Side-chain swaps in an antibody Fv against an Amycolatopsis polyketide cyclase/dehydrase

The starting design was an antibody Fv modelled against a polyketide cyclase/dehydrase from Amycolatopsis. All structures here were computer-generated, and all binding effects were predicted from them rather than measured.

Target: MTLTTPGRAETRTISVAAPPARVLEYLADPRHIPEWAPRFATAVDHDHDDIWRVQTEGGPQRVAVRVAADHGVVDVVSADAPNLGLFTRVVPNLTGAELIFSLFFPDGTDPSAVDAQMVVVGEELRAVRDRVESGR

Starting design: VH: EVQLVQSGAEVKKPGSSVKVSCKASGYTFTNAAHHWVRQAPGQGLEWIGEIVPIIDRNKYNQKFKDRATLTVDKSTSTAYMELSSLRSEDTAVYYCARMYRFYYFFKNAVWGQGTLVTVSS VL: DIQMTQSPSSVSASVGDRVTITCKASQSIGDMLAWYQQKPGKSPKLLIYKIFGRQSGVPSRFSDSGSGTDFTLTISSLQPEDFATYFCQQYNKSPRTFGGGTKVEIK

Predicted complex (target, then binder):
């Protein structure tokens, strides 16, 4: 019998001086991914349904962009391995919003790779905040 | 096209130092960890260390920590490995290797062509 | 340091053969293992990070198995371009260490 084994979870947040709906509207459009995640994506094109083709320095990738706006969800996950990717939540923070990014790393992931990824996540959170707050 | 191009072969005397360069192209230099590995003639591979520019972290194999220095120049996208107090047993091909580490989609690694360092009297 | 013991040191095989290479770690490394291919006069080429699977462009005839201390690289049907030396590498504990290599030669 195979036991279910969680990986290493890493979560970062940022407060955004805008309503949650504004943050969600920005994030839910995959065409914005190169704006807030330029280290990941150089270009994005629609494939079909919720599947998008992302051009990365490591080669082309297919992602599923899963949106449940009523619940503040915009997940960007691998089309081939949907348990891998960026899991986002946007929740109210009084009159503004809190943007939450979670990533899950398989057991055995190089610790330096995790640390480097989480610095990049910090950059991505700030990029989303700055774009949404600037209007925008 | 990701490429790592290393400096040319060197012949050194015992006790001297060598600095090998590794120029990266085709990717954002700070998106990766850069490793150094050597291979003595007819021998296996030996890890020297890594440098991860985005987190300003160096790790060294303890065997080399007193003699090896890994640095980067972000403006030229170049990694460097310097090895001092050279001995004849340091004769090897020295490789740089790039790890592309946007973890959730990363599957690629690239190696430089190697730099032969010969230490002889 | 974690020792990586590879076997066999060499194998003679024909095109189409199934080739199995084993790698044993002196202590548990979980899944923190990689496999490399090196042809004469060339730099090593990453084939597999165990946790990520095959590197882009690596044929499906290459597969790996195992966990902890015992690992296997399998070439299901050897092709002419597969004659090379293969190394395992652990990255669980510093320093990263490599197996001694397995030379796959044409019979």
């Amino acid at each position: 019998m195979t036991l279910t084994t969680p990986g290493r979870a890493e979560t970062r947040t940022i407060s955004v001086a805008a309503p949650p709906a504004r943050v969600l509207e920005y994030l839910a459009d995959p065409r914005h991914i190169p704006e807030w995640a330029p280290r990941f994506a150089t270009a994005v094109d629609h494939d079909h349904d919720d599947i998008w083709r992302v051009q990365t320095e490591g080669g082309p990738q297919r992602v599923a962009v899963r949106v449940a706006a009523d619940h503040g969800v915009v997940d960007v996950v691998s089309a081939d391995a949907p348990n891998l990717g960026l899991f986002t939540r946007v929740v109210p923070n009084l009159t503004g919003a809190e943007l939450i990014f979670s990533l899950f790393f398989p057991d055995g992931t190089d610790p330096s790779a995790v640390d480097a990824q989480m610095v990049v996540v910090g950059e991505e959170l700030r990029a989303v905040r700055d774009r949404v707050e600037s209007g925008r | 096209e990701v490429q790592l191009v290393q400096s040319g072969a060197e012949v050194k005397k015992p006790g001297s130092s060598v600095k090998v360069s590794c120029k990266a192209s085709g990717y954002t230099f700070t998106n990766a960890a850069h490793h150094w590995v050597r291979q003595a003639p007819g021998q296996g591979l030996e890890w020297i260390g890594e440098i991860v520019p985005i987190i300003d972290r160096n790790k060294y194999n303890q065997k080399f920590k007193d003699r090896a220095t890994l640095t980067v120049d972000k403006s030229t996208s170049t990694a460097y490995m310097e090895l001092s107090s050279l001995r004849s047993e340091d004769t090897a091909v020295y490789y740089c290797a790039r790890m592309y580490r946007f973890y959730y989609f990363f599957k690629n690694a690239v190696w430089g062509q190697g730099t032969l360092v010969t230490v002889s009297s | 340091d974690i020792q990586m013991t590879q076997s066999p040191s060499s194998v003679s095989a024909s095109v189409g053969d199934r080739v199995t290479i084993t790698c044993k770690a002196s202590q548990s490394i979980g899944d923190m293992l990689a496999w490399y291919q090196q042809k004469p006069g060339k730099s090593p080429k990453l084939l597999i990070y165990k946790i990520f699977g095959r590197q882009s462009g690596v044929p499906s005839r290459f597969s790996d198995s195992g966990s902890g201390t015992d690992f296997t690289l399998t070439i299901s049907s050897l092709q002419p371009e597969d004659f090379a030396t293969y190394f395992c590498q652990q990255y669980n504990k510093s320093p990263r260490t490599f197996g001694g290599g397995t030379k796959v030669e044409i019979k």

H: and L: mark the binder's heavy and light chains, and unprefixed residues belong to the target. Numbering runs sequentially along each chain.

The heavy chain made most of the contacts. In CDR-H1, H:Thr28, H:Thr30 and H:Asn31 formed a hydrogen-bond network with the target's loop residues Arg39 and Glu57. CDR-H2 lay against a helix, with H:Ile54 and H:Ile55 on Ala116 and H:Arg57 paired with Asp115. From CDR-H3, H:Tyr104 covered Gly85, Leu86 and Leu103, while H:Phe105 sat against Phe40 and Val63. The light chain added a salt bridge from L:Arg96 to Asp110.

1. With tyrosine in place of both H:Val52 and H:Phe102, the modelled complex seemed more tightly bound. Both old side chains had only grazed the target. H:Tyr52 hydrogen-bonded to Asp110 and rested on Ser112 and Ala113, while H:Tyr102 met Arg39, Phe40 and Val120 and hydrogen-bonded to Glu124. Rings with a hydroxyl for a nearby carboxylate plausibly suited both sites, though their contributions could not be separated. This mutant became the template, the best design so far and the base for further swaps.

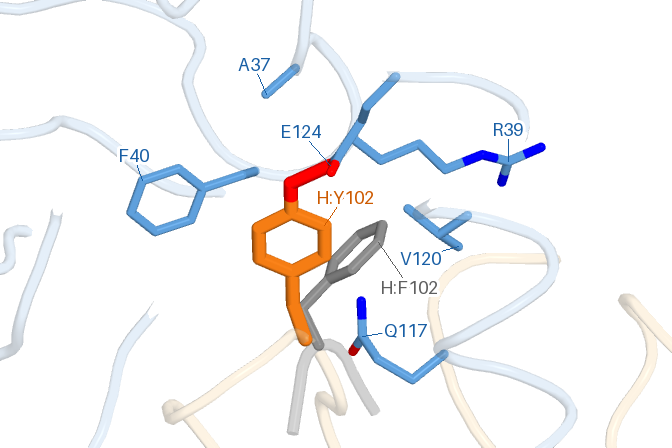
Tyrosine (orange) in place of H:Phe102 (gray), with target residues including Phe40, Val120 and Glu124 in blue. Dashes in these pictures mark polar contacts in a single prediction; the discussion ignores those that don't recur across predictions.

2. Aspartate in place of H:Thr30, with tryptophan in place of H:Phe105, was evaluated for binding, and the predicted effect was neutral. A hydrogen bond to Arg39 became a salt bridge, and the indole kept Phe40 and Val63 while reaching Val76, Ser78 and Gly85. Packing was lost elsewhere at Asp115 and Val120, perhaps cancelling any gain. The template stayed.

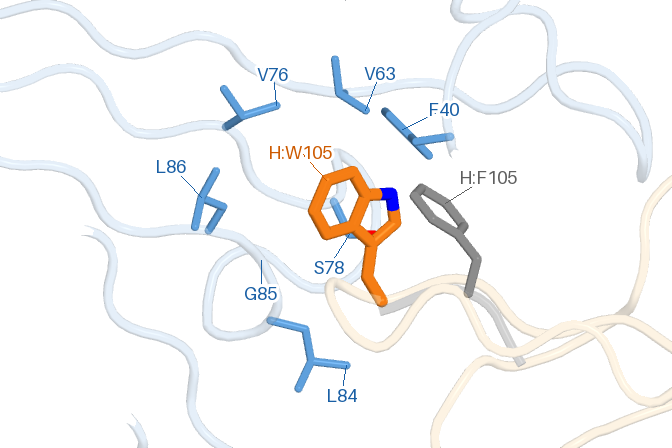
Tryptophan in place of H:Phe105, with Phe40, Val63, Val76 and Ser78.

3. The change was tyrosine in place of H:Thr28 and threonine in place of H:Phe105, and the predicted hold was neither tighter nor looser. H:Tyr28 traded hydrogen bonds to Glu57 for packing against Pro38 and Arg39. The small threonine left Phe40 and Val63 for Gln61, suggesting that a ring was not essential there. Neither swap was kept.

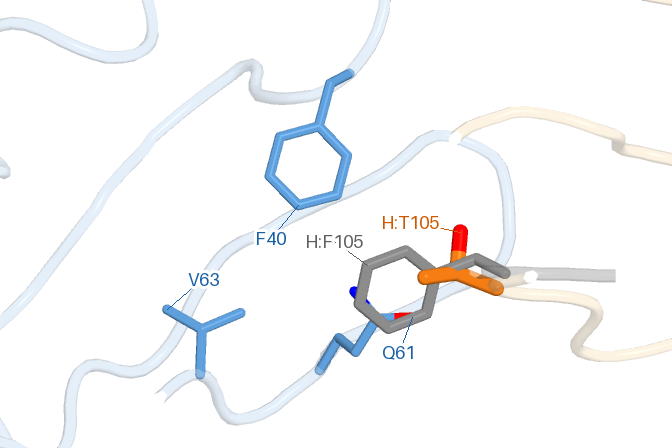
Threonine in place of H:Phe105, with Phe40, Gln61 and Val63.

4. Arginine in place of H:Tyr100, proline in place of H:Arg101, tryptophan in place of H:Tyr104 and tyrosine in place of L:Arg96 left predicted binding level with the template. H:Arg100 gave up Arg39 and Gly58 to pair with Asp110, possibly compensating as the light chain's salt bridge there became a hydrogen bond. Proline made no lasting contact where arginine had made little, and tryptophan added the target's Phe105. None was carried forward.

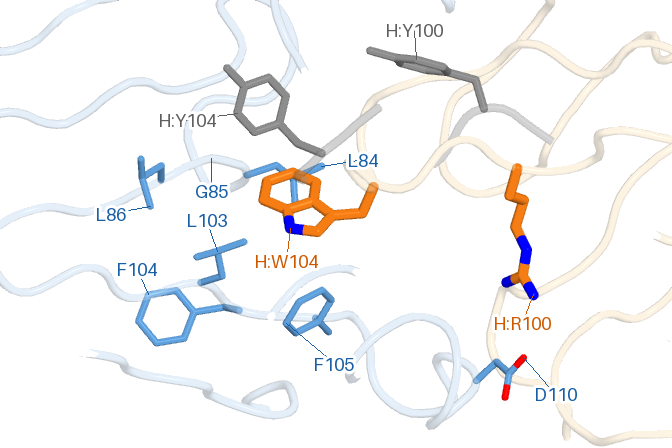
Tryptophan in place of H:Tyr104 and arginine in place of H:Tyr100, with Leu84, Phe105 and Asp110.

5. For histidine in place of H:Tyr52, arginine in place of H:Tyr103, leucine in place of H:Phe105 and threonine in place of H:Asn108, the computed binding outlook was strongly negative. Histidine lost the Asp110 hydrogen bond and touched only Ala116. Arginine paired with Glu124 but lost Val121 and brought charge beside Leu86 and Leu103, where shedding water may have been costly. Leucine kept Phe40 but not Val63, and threonine only brushed Gly58. No single swap could be blamed, and all were dropped.

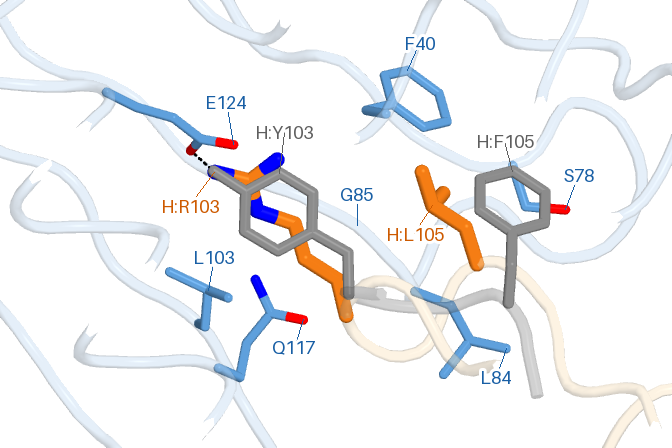
Arginine in place of H:Tyr103 and leucine in place of H:Phe105, with Phe40, Leu103 and Glu124.

6. With glutamine in place of H:Tyr103 and lysine in place of L:Arg96, the Fv was expected to bind as before. Lysine preserved the Asp110 salt bridge. Glutamine kept the backbone hydrogen bond to Gln117 but gave up tyrosine's broad packing and its bond to Glu124. The contacts did not explain why that cost so little. The template stood.

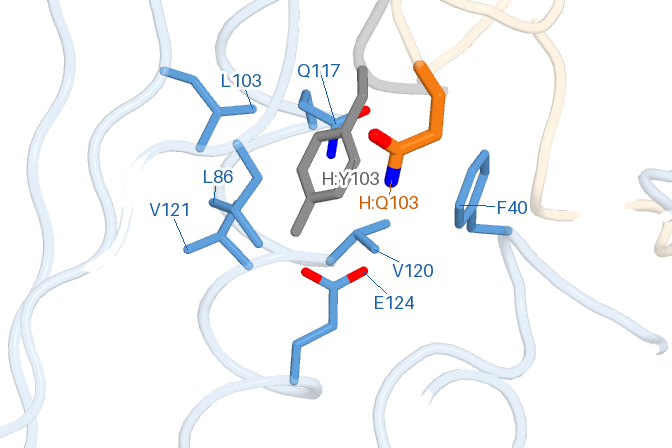
Glutamine in place of H:Tyr103, with Leu86, Gln117, Val121 and Glu124.

7. With tyrosine in place of both H:Ile55 and H:Lys59, the modelled complex seemed far more loosely bound. H:Tyr55 retained Ala116 but not Ser112 or Asp115, and H:Tyr59 rested on Ser112 where lysine had paired with Asp110. The bonds from H:Tyr52 to Asp110 and H:Arg57 to Asp115 also went. Extra bulk and a missing positive charge probably disrupted this acidic patch's network. Both swaps were discarded.

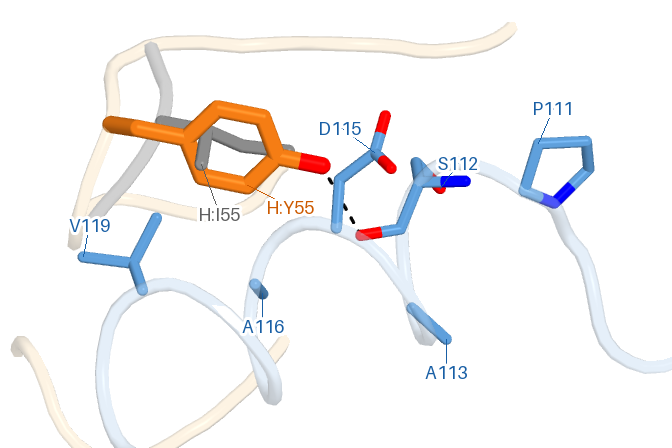
Tyrosine in place of H:Ile55, with Ser112, Asp115 and Ala116.

8. Arginine in place of H:Tyr27, with aspartate in place of H:Asn31, drew a neutral call on predicted binding. Arginine stayed against Glu57 and reached Thr42 and the Pro38 backbone. Aspartate replaced hydrogen bonds to Arg39 and Glu57 with a salt bridge to Arg39, and H:Arg98 paired with Glu57. This looked like an even exchange of polar contacts, and the template was retained.

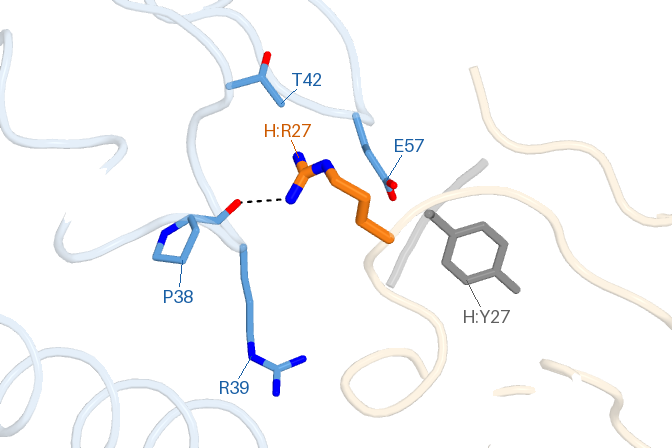
Arginine in place of H:Tyr27, with Pro38, Thr42 and Glu57, the old binder overlaid on the new pose.

9. The change was histidine in place of H:Tyr52 and asparagine in place of H:Tyr100, and the predicted hold was looser. The shorter histidine still lay on Ser112 and Ala113 but made no bond to Asp110. Asparagine lost both Gly58 and the Arg39 backbone, and H:Tyr102 came off Val120. Either shortening could have been responsible, and neither was kept.

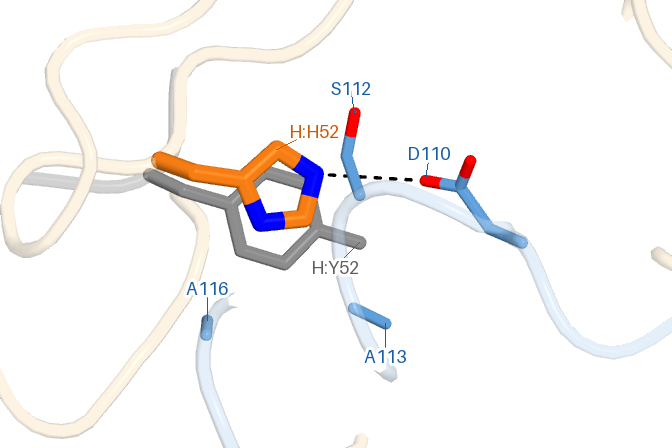
Histidine in place of H:Tyr52, with Asp110, Ser112 and Ala113.

10. Histidine in place of H:Tyr52 and lysine in place of H:Arg57 were predicted to make a looser binder than the template. Histidine again missed Asp110, and lysine, despite its charge, did not hold Asp115. The pose shifted, and new hydrogen bonds to Ser112 apparently did not make up the difference. The mutant was set aside.

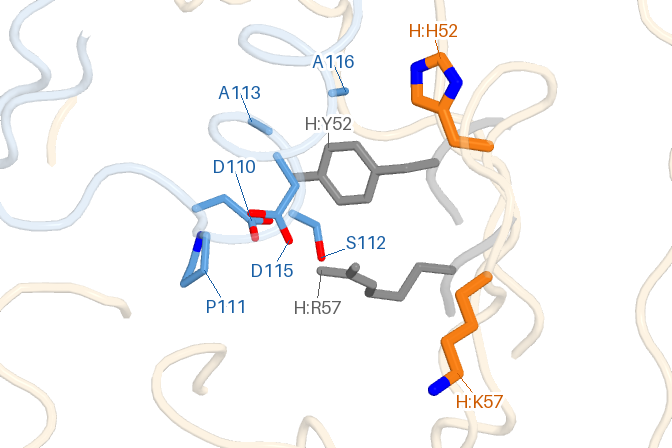
Histidine in place of H:Tyr52 and lysine in place of H:Arg57, with Asp110, Asp115 and Ala116.

11. For aspartate in place of both H:Thr30 and H:Asn31, serine in place of H:Tyr103 and lysine in place of H:Phe105, the computed binding outlook was neutral. Serine hardly reached the target, lysine lost Phe40, and in a shifted pose H:Thr28 and H:Tyr52 lost their hydrogen bonds. Salt bridges from both aspartates to Arg39, and from H:Arg98 to Glu57, may have compensated. The template was unchanged.

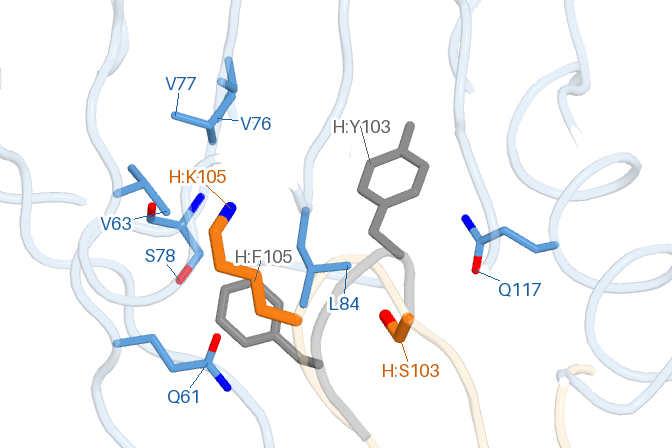
Lysine in place of H:Phe105 and serine in place of H:Tyr103, with Val63, Ser78 and Gln117.

12. After lysine went in place of H:Arg57, phenylalanine in place of H:Tyr104, serine in place of H:Asn108 and tyrosine in place of L:Phe52, the Fv was expected to bind as before. This time lysine kept the Asp115 salt bridge. H:Phe104 left Leu84 for the target's Leu103 and Phe105, serine eased off Gly58, and L:Tyr52 stayed on Leu84. These conservative swaps largely preserved the interface chemistry, and the mutant was not adopted.

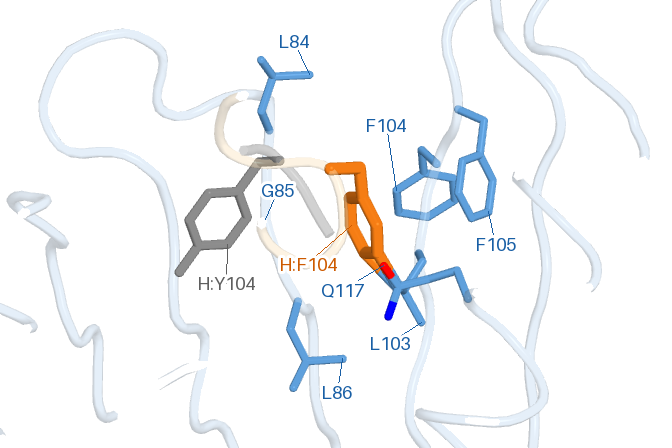
Phenylalanine in place of H:Tyr104, with Gly85, Leu103 and Phe105.

13. With phenylalanine in place of H:Tyr104, serine in place of H:Asn108, lysine in place of L:Gly30 and tyrosine in place of L:Phe52, the modelled complex seemed more tightly bound. Lysine formed a salt bridge with Asp107, where glycine had offered nothing. H:Phe104 moved from Leu84 and Gly85 to the target's Phe105 and Pro106, serine skimmed Gly58, and L:Tyr52 left Leu84. The new charge pair was a plausible cause, but this mutant also differed from the previous one by retaining H:Arg57. All four swaps entered the template.

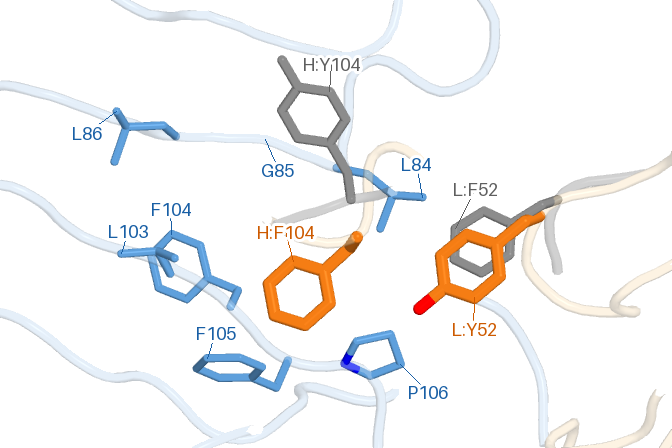
Phenylalanine in place of H:Tyr104 and tyrosine in place of L:Phe52, with Leu84, Phe105 and Pro106.

14. Proline in place of H:Tyr103, with tyrosine in place of H:Phe104, was evaluated, and the binding prediction was neutral. Proline, which has no backbone NH, touched only Phe40 and lost the bonds to Gln117 and Glu124. H:Tyr104 appeared to compensate, taking over the Gln117 bond, packing widely and hydrogen-bonding to the target's backbone at Gly85 and Phe104. Neither swap was retained.

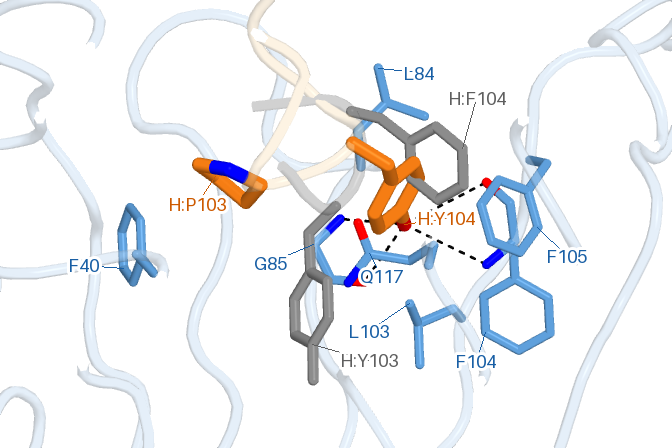
Tyrosine in place of H:Phe104 and proline in place of H:Tyr103, with Phe40, Gly85 and Gln117.

15. The change was arginine in place of H:Tyr102, methionine in place of H:Phe105, proline in place of H:Phe106 and glycine in place of L:Lys30, and the predicted hold was looser. Arginine lost Phe40 and Glu124 and sat near Arg39, where repulsion was likely. Methionine and proline covered less of the target than the rings had, and glycine removed the Asp107 salt bridge. Any of these could have contributed, so none was singled out, and the template stayed.

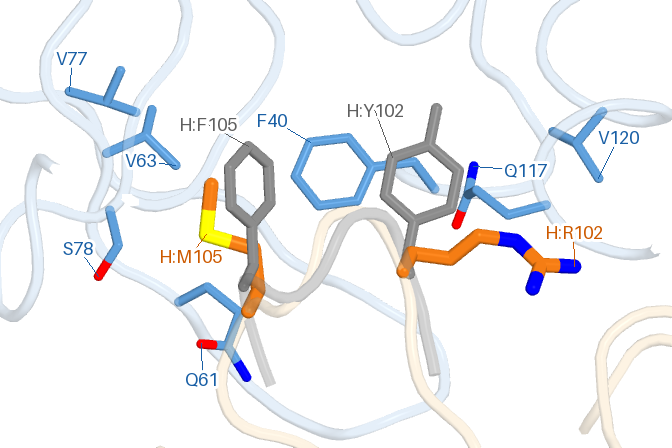
Methionine in place of H:Phe105 and arginine in place of H:Tyr102, with Phe40, Gln61 and Val120.

16. Leucine in place of both H:Ile54 and H:Phe105, with proline in place of both H:Tyr103 and L:Ile51, was predicted to make the binder neither tighter nor looser. H:Leu54 kept Ala116 and Val119, L:Pro51 kept Pro106, and H:Leu105 still met Phe40 and Ser78. H:Pro103 retained only packing against Gln117, a loss whose small effect the contacts did not explain. These swaps were left out.

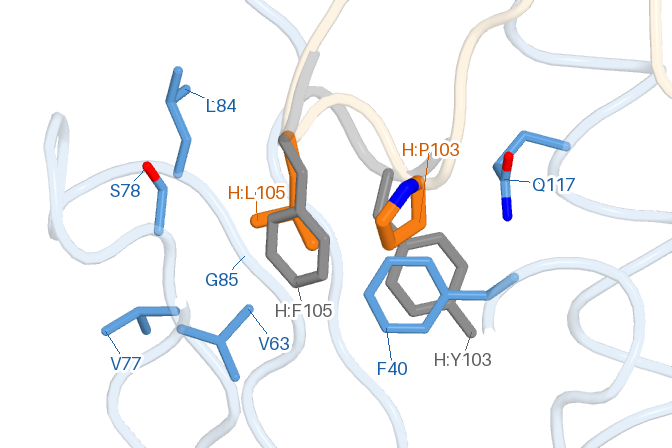
Leucine in place of H:Phe105 and proline in place of H:Tyr103, with Phe40, Ser78 and Gln117.

The best design overall was mutant 13, carrying H:Tyr52, H:Tyr102, H:Phe104, H:Ser108, L:Lys30 and L:Tyr52. It was predicted to bind far better than the start, with a confidently modelled interface.

Final design: VH: EVQLVQSGAEVKKPGSSVKVSCKASGYTFTNAAHHWVRQAPGQGLEWIGEIYPIIDRNKYNQKFKDRATLTVDKSTSTAYMELSSLRSEDTAVYYCARMYRYYFFFKSAVWGQGTLVTVSS VL: DIQMTQSPSSVSASVGDRVTITCKASQSIKDMLAWYQQKPGKSPKLLIYKIYGRQSGVPSRFSDSGSGTDFTLTISSLQPEDFATYFCQQYNKSPRTFGGGTKVEIK

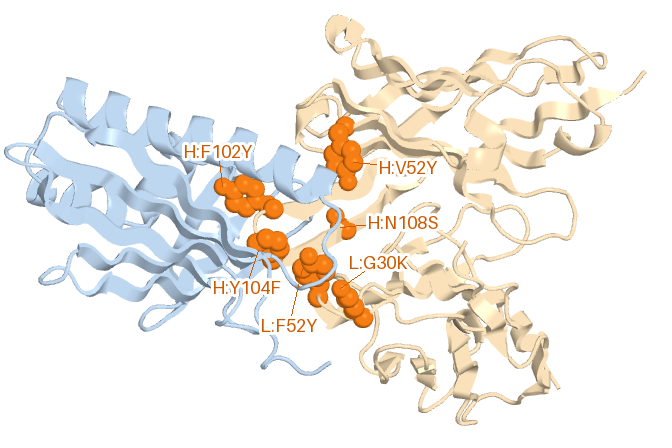
The whole final complex, with the target pale blue, the binder pale orange and side chains that differ from the start as orange spheres.

The predictions favored a binder that supplied partners for the target's acidic residues. That meant tyrosines able to pack and hydrogen-bond, H:Tyr52 at Asp110 and H:Tyr102 at Glu124. It also meant positive side chains: H:Lys59 and L:Arg96 at Asp110, H:Arg57 at Asp115 and L:Lys30 at Asp107. Around these, aliphatic H:Ile54 and H:Ile55 lay on the helix, polar CDR-H1 residues met Arg39 and Glu57, and an aromatic ring at H:104 covered nonpolar surface.

H:103 and H:105 made broad contacts yet accepted quite different side chains in mutants with unchanged predicted binding, so extensive contact did not make a residue indispensable. The predictions disfavored mutants with histidine at H:52, tyrosines at H:55 and H:59 together, or arginine at H:102 or H:103. Each came alongside other swaps, but the pattern favored preserving the CDR-H2 network around Asp110 and Asp115 and keeping positive charge out of those two CDR-H3 positions.